Researcher: The target is a halobacterial output domain-containing protein from Halorussus, possibly just one domain of it.

Its sequence is MNEDNTVQILATDPEDGTYRVTYSYPSDPPSIAVPLAIVEMTDSDVMDLRPLYEATEVDPDALDDLFRPTASGAVRECNVTFRYHGYEVTVKSYGRIVIRETVFQ

The starting design, a 77-residue minibinder, is PSRRYFRLLAPGLTITLPARDLDLETLMIIARVVKDPPDGGFEIELDDEDDEEARRYIRRFRRYLRRRARRRDRRRR

Predicted complex (target, then binder):
């Protein structure tokens, strides 16, 4: 069985330009999962991406903390939306990320 | 709507969560997520339900962010 517990792109919508991505928290926190998803989507080299802390308005360490289960084991039902490499990225709870292409005319 | 929410808007960043997840620890993490915007560089919305505890948390959170922003602005002058 080759089931991978890392970042996976589950679906795309060509008309909407939407990529639905799963990741395994806490194994691959959002700060790792987002760049990996972009690499998968663009078939690029991770070395060509700017670090999240430089390229976005988000502190990646704090982003990871926000999605970490609380001391009681509860998961905050947060959505965090920011732009990264021309995409609109929404990090969601329960191991989901939604990435939309930004159409610029 | 029956669901109440917290929303923070800053340049290039939106954060939402249900009001039931709102507490001091979570707000302090959110404050770190937004990095260090200048005073007036963020907007906070709370669903307009009569929830005194949530309003209290939001007042403290706004005050904290404004003080932090003012300290940042003074250092950069």
């Amino acid at each position: 069985m080759n089931e991978d517990n890392t970042v996976q792109i589950l679906a795309t919508d060509p008309e909407d330009g939407t990529y639905r991505v799963t990741y395994s928290y806490p194994s691959d926190p959002p700060s790792i999962a987002v760049p990996l998803a972009i690499v998968e989507m663009t078939d690029s080299d991770v070395m060509d991406l700017r670090p999240l802390y430089e390229a976005t308005e988000v502190d990646p360490d704090a982003l990871d903390d926000l999605f970490r289960p609380t001391a009681s084991g509860a998961v905050r039902e947060c959505n965090v939306t920011f732009r990264y490499h021309g995409y609109e990225v929404t990090v969601k709870s329960y191991g989901r990320i939604v990435i939309r292409e930004t159409v610029f005319q | 709507p029956s669901r109440r929410y917290f929303r923070l808007l800053a340049p290039g960043l939106t954060i939402t969560l249900p009001a039931r997840d709102l507490d001091l620890e979570t707000l302090m993490i959110i404050a770190r997520v937004v990095k260090d915007p200048p005073d007036g560089g963020f907007e906070i919305e709370l669903d307009d339900e009569d929830d005194e505890e949530a309003r209290r948390y939001i007042r403290r959170f706004r005050r904290y962010l404004r003080r932090r922003a003012r300290r940042r602005d003074r250092r950069r002058r």

Where do they meet?

Modeller: At a target strand, N79 to R83, the loop before it, and a largely acidic stretch of loop and helix from Y53 to L66. The binder's second strand pairs with the target strand through the backbone of T14 and T16, while its first helix lies against target A62, D65 and L66. All structures and binding outcomes here are computed, not measured.

Researcher: Assume S2F, V33A and R77Q are introduced into the binder. Is binding predicted to drop?

Modeller: No, it's predicted to rise, so all three carry forward. Only position 33, in the first helix, touches the target. Alanine keeps the backbone hydrogen bond to target D59 but loses contact with target A62, which binder I29 picks up. Binder D21 also gains contact with target R76. A smaller side chain may let the helix settle, though no mutation is isolated.

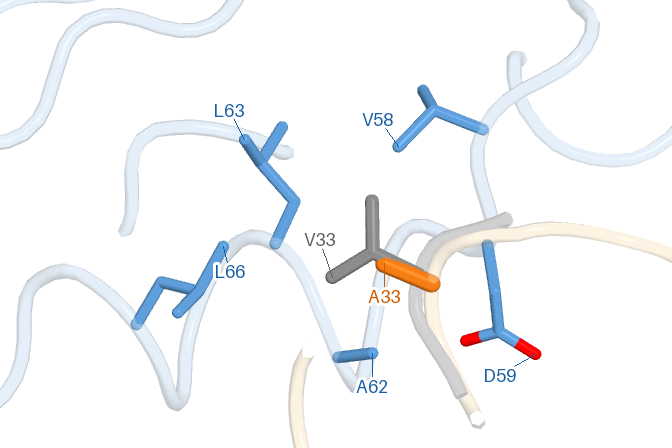
V33A near target D59 and A62, with the old side chain gray, the new one orange and target residues blue. Here and below, any dashes link polar atoms that lie close in one sampled model; the discussion ignores those that don't recur across predictions.

Researcher: Should L13Q, R20K, D21S and T26L be considered a downgrade from the best design so far?

Modeller: Yes, a large predicted downgrade, with no reliable placement on the target. Previously, strand residue L13 rested against target E57 and V58, R20 formed a salt bridge with target E77, D21 bonded to that residue's backbone, and T26 to target R76. Leucine cannot reproduce threonine's side-chain hydrogen bonding.

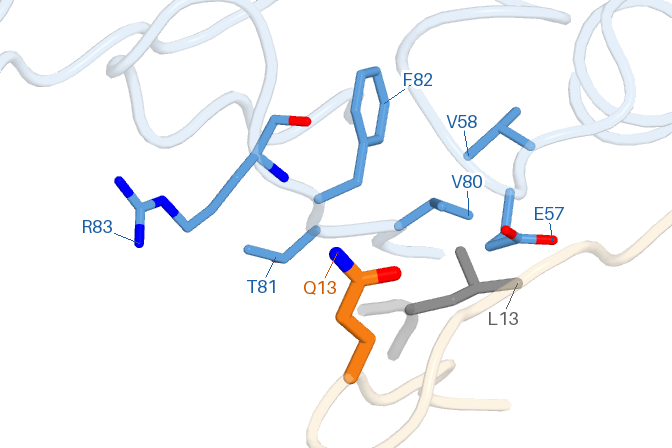
L13Q near target E57, V58 and V80.

Researcher: Is the design with L13F, I15T, L17I and R32E worse at binding?

Modeller: Yes, far worse in the prediction, and its position is uncertain. Binder L13, I15 and L17 had given the strand a hydrophobic face against target V58, V80 and C78. That face is reshaped, while glutamate replaces the helix arginine paired with target D65, possibly adding repulsion.

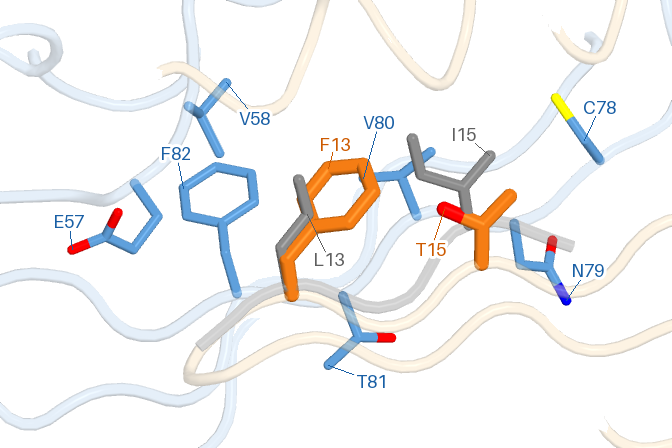
L13F and I15T near target V58, C78 and V80.

Researcher: Is binding impaired by L13H, R32N, A33R and K35Y?

Modeller: Yes, severely, the prediction says, and no dependable complex emerges. Binder K35, just past the helix, had hydrogen-bonded to the backbone of target Y53 and T56. Tyrosine lacks its flexible, charged reach, and asparagine at 32 cannot form a salt bridge, but the blame can't be divided.

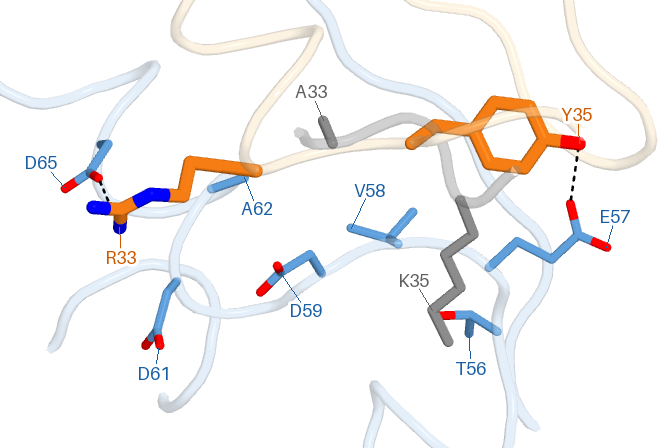
K35Y and A33R near target T56, D59 and A62.

Researcher: Suppose we introduce G12R, T14F, I15S and T26W. Does predicted binding drop?

Modeller: Yes, sharply, leaving no trustworthy arrangement. Binder G12 only grazed the target, T14 paired with target T81, I15 met target V80, and T26 met target R76. Serine removes hydrophobic surface, and the three bulkier residues may crowd the interface.

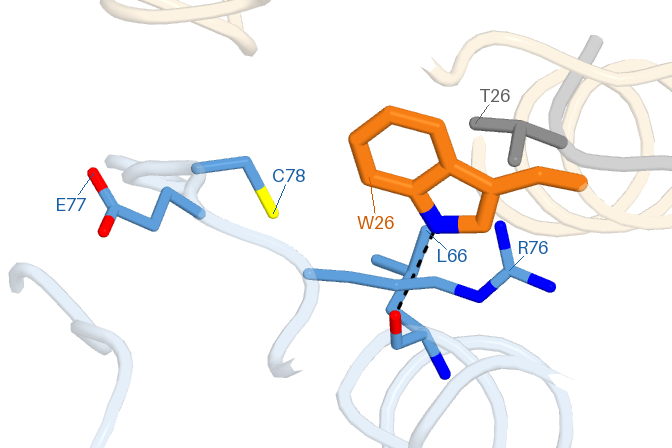
T26W near target L66, R76 and E77.

Researcher: Would L13A, R20A, R32L and E49P count as a downgrade?

Modeller: Yes, a large one by prediction. The salt bridges to target E77 and D65 both vanish, and binder A13 and L32 only brush the target. Loop position 49 has no lasting contact either way. Losing two positive charges plausibly matters against such an acidic surface.

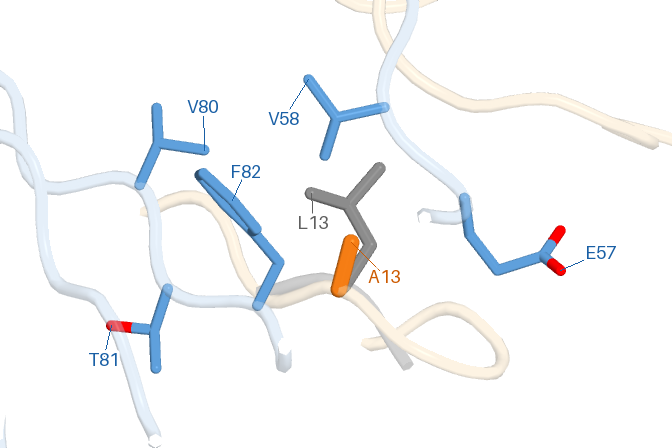
L13A near target E57, V58 and T81.

Researcher: Does the design with L17I, P18D, R20E and A33I bind worse than the best design so far?

Modeller: Yes, it's predicted to be worse. Binder I17 still meets target C78, D18 gains a backbone hydrogen bond with target E77, and I33 reaches target V58, A62, L63 and L66. But E20 loses the salt bridge to E77, and the added acids may cost more than the extra packing returns.

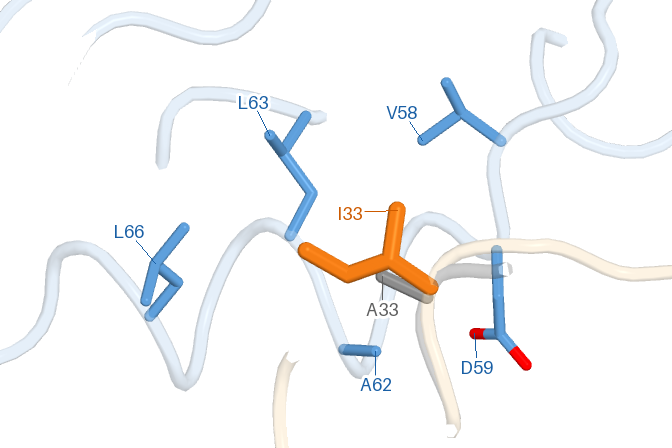
A33I near target V58, A62, L63 and L66.

Researcher: Do F2A, L9R, D47S and Y57L in the binder impair binding?

Modeller: Not at all; predicted binding is enhanced, and this becomes the best design so far. None of these positions holds a steady target contact before or after, so contacts don't explain it. The binder's fold or more positive charge might contribute.

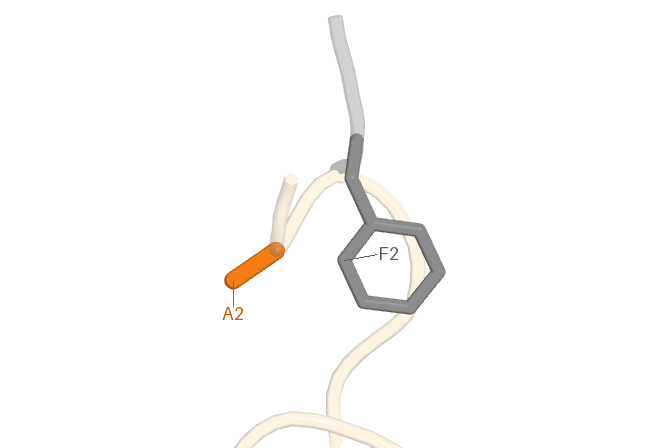
F2A, with the old binder laid onto the new pose and no target residue close enough to draw.

Researcher: Assume L17F, I30A, V34I and K35R come next. Is binding predicted to fall?

Modeller: Yes, it's predicted to fall. Binder F17 still meets target C78, helix residue A30 now rests on target L66, and position 34 stays marginal. R35 keeps the hydrogen bonds to target Y53 and T56 and adds a backbone bond with E57, but loses lysine's packing along E57 to D59. Binder D21 also releases target R76 and E77, so preserving charge may not preserve fit.

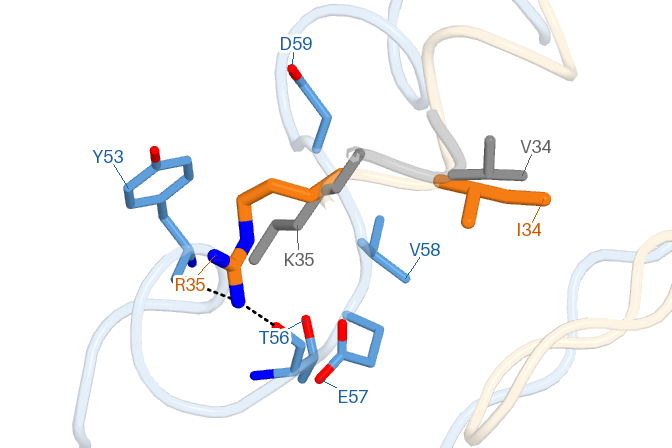
K35R and V34I near target Y53, T56 and E57.

Researcher: Should we consider L13I, E25L, I29A and A33Q a downgrade?

Modeller: Yes, a steep predicted downgrade. Binder I13 shifts from target E57 and V58 to V80, and position 25 loses its faint touch on target R76. In the helix, A29 keeps target L66 but loses A62 and D65. Although Q33 lies against target D59 and A62, binder K35 loses its hydrogen bonds to target Y53 and T56, suggesting a looser hold there.

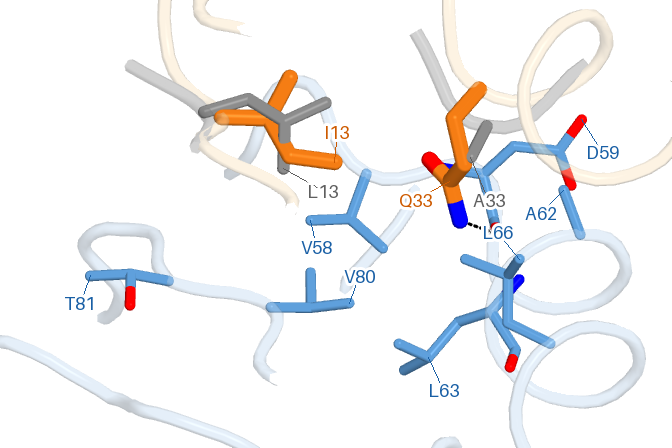
A33Q and L13I near target D59, A62 and V80.

Researcher: Is binding worse with L13A, L17V and A54V?

Modeller: Yes, predicted binding is weaker. Binder V17 retains target C78, and position 54, in the second helix, stays off the interface. A13 merely skims target V58 and T81, and binder K35 again loses its bonds to target Y53 and T56. Leucine's reach may help steady that end of the site.

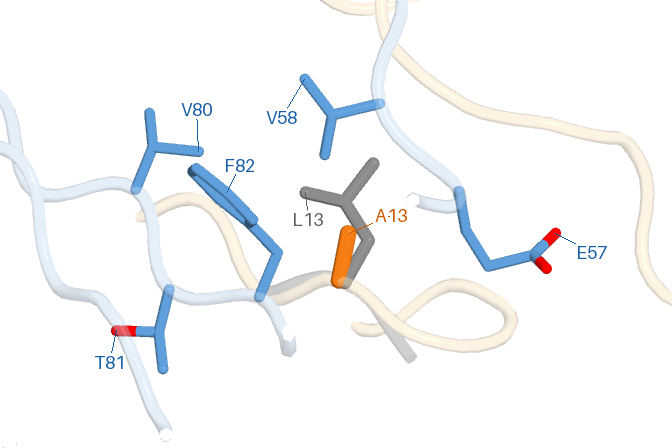
L13A near target V58, V80 and T81.

Researcher: Is binding impaired by I15S, T26E, A33F and V34H?

Modeller: Yes, heavily impaired in the prediction, with no convincing bound structure. Serine strips the hydrophobic side chain facing target V80, and phenylalanine adds bulk where binder A33 bonded to target D59. Either could hurt, as could replacing T26 beside target R76 or the peripheral V34.

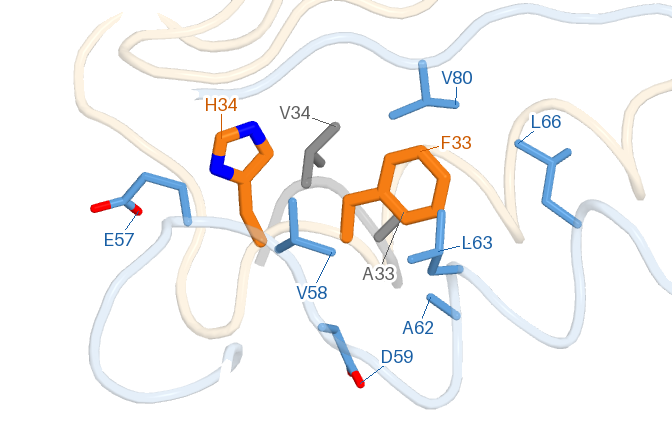
A33F and V34H near target E57, D59 and A62.

Researcher: Say we introduce R32L, A33L, Y64L and R72A. Is binding expected to drop?

Modeller: Yes, a drop is expected. Binder L33 gains contact with target V58, A62 and L63, but L32 gives up the salt bridge to target D65. Positions 64 and 72, in the second helix, have no steady contact. Again, added hydrophobic packing doesn't appear to offset the other changes.

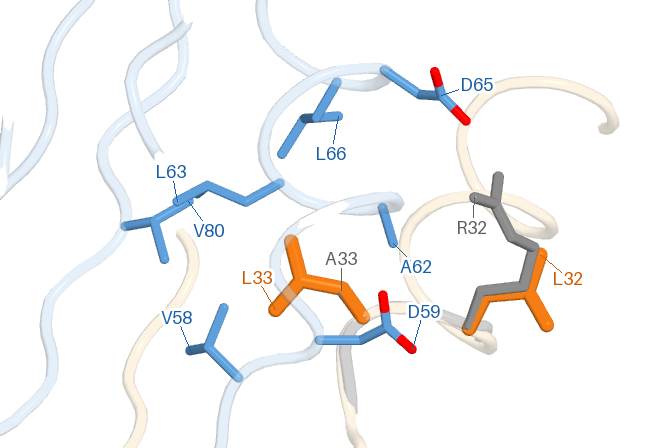
A33L and R32L near target A62, L63 and D65.

Researcher: Are L13V, L17V and R32Q a downgrade from the best design so far?

Modeller: Yes, a predicted downgrade. The valines keep the leucines' partners, target E57, V58 and C78, though with smaller side chains. Neutral Q32 loses the salt bridge to target D65 and hardly reaches A62, which is the clearest visible loss.

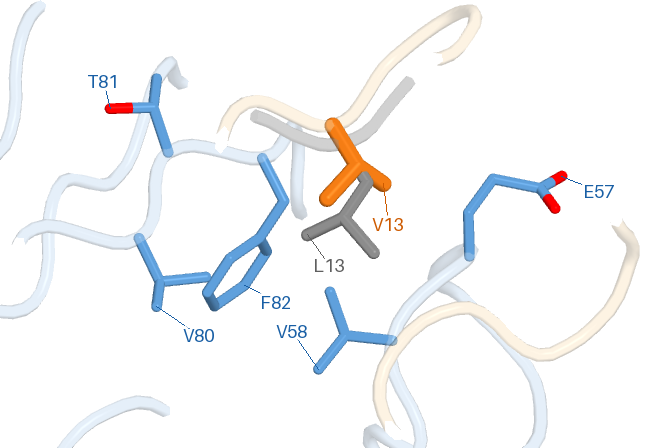
L13V near target E57 and V58.

Researcher: Is the design with L13M, R20N and T26Q a worse binder?

Modeller: Yes, it's predicted to be much worse. Binder M13 trades target E57 for V80, and N20 loses the salt bridge to target E77. Q26 now hydrogen-bonds to the backbone of target E77 instead of to R76, while binder D21 loses both residues. A new salt bridge from binder D23 to target R76 apparently can't compensate.

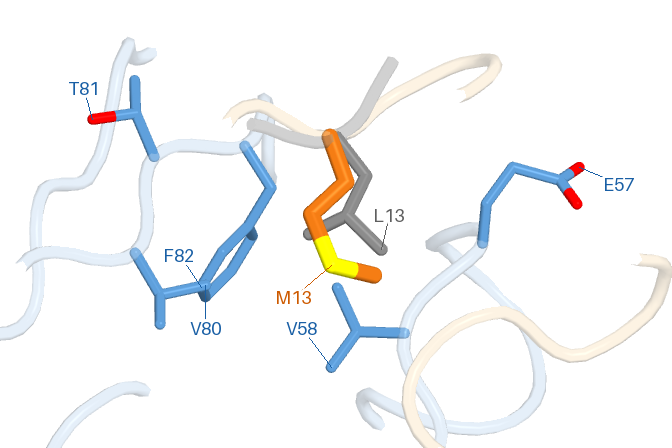
L13M near target E57, V58 and V80.

Researcher: Do I15V, L17V, E25D and R32E impair binding?

Modeller: Yes, it's predicted to be impaired. The valines still meet target V80 and C78, while D25 loses a faint contact with target R76. E32 forfeits the salt bridge to target D65, and an acid is probably unwelcome beside that helix.

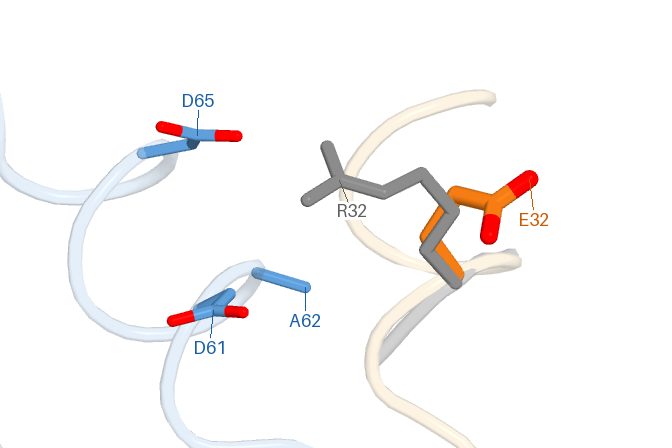
R32E near target D61, A62 and D65.

Researcher: Which design is best overall?

Modeller: The one that differs from the start by S2A, L9R, V33A, D47S, Y57L and R77Q. It's predicted to bind better than the start, with a confidently modelled interface.

Its sequence is PARRYFRLRAPGLTITLPARDLDLETLMIIARAVKDPPDGGFEIELSDEDDEEARRLIRRFRRYLRRRARRRDRRRQ

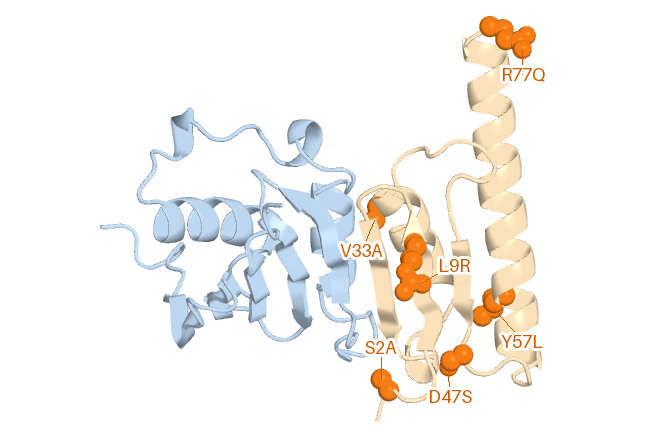
The final complex, with the target pale blue, the binder pale orange and side chains that differ from the start as orange spheres.

Researcher: What does this target want from a binder?

Modeller: The predictions favor a strand paired through binder positions 14 and 16 with target T81 and N79, and hydrophobic L13, I15 and L17 against target V58, V80 and C78. Binder I29 supplies hydrophobic contact with the target helix, with small alanine at 33.

They also favor positive side chains: binder R20 for target E77, R32 for target D65, and K35 reaching the backbone of target Y53 and T56. Binder D21 and T26 provide short polar groups for hydrogen bonds at target R76 and E77.

Avoid neutralizing or reversing those charges, shrinking the strand's hydrophobic residues or making them polar, and adding bulk at 33 just to gain contacts. Since the mutations always come in groups, each preference is an inference.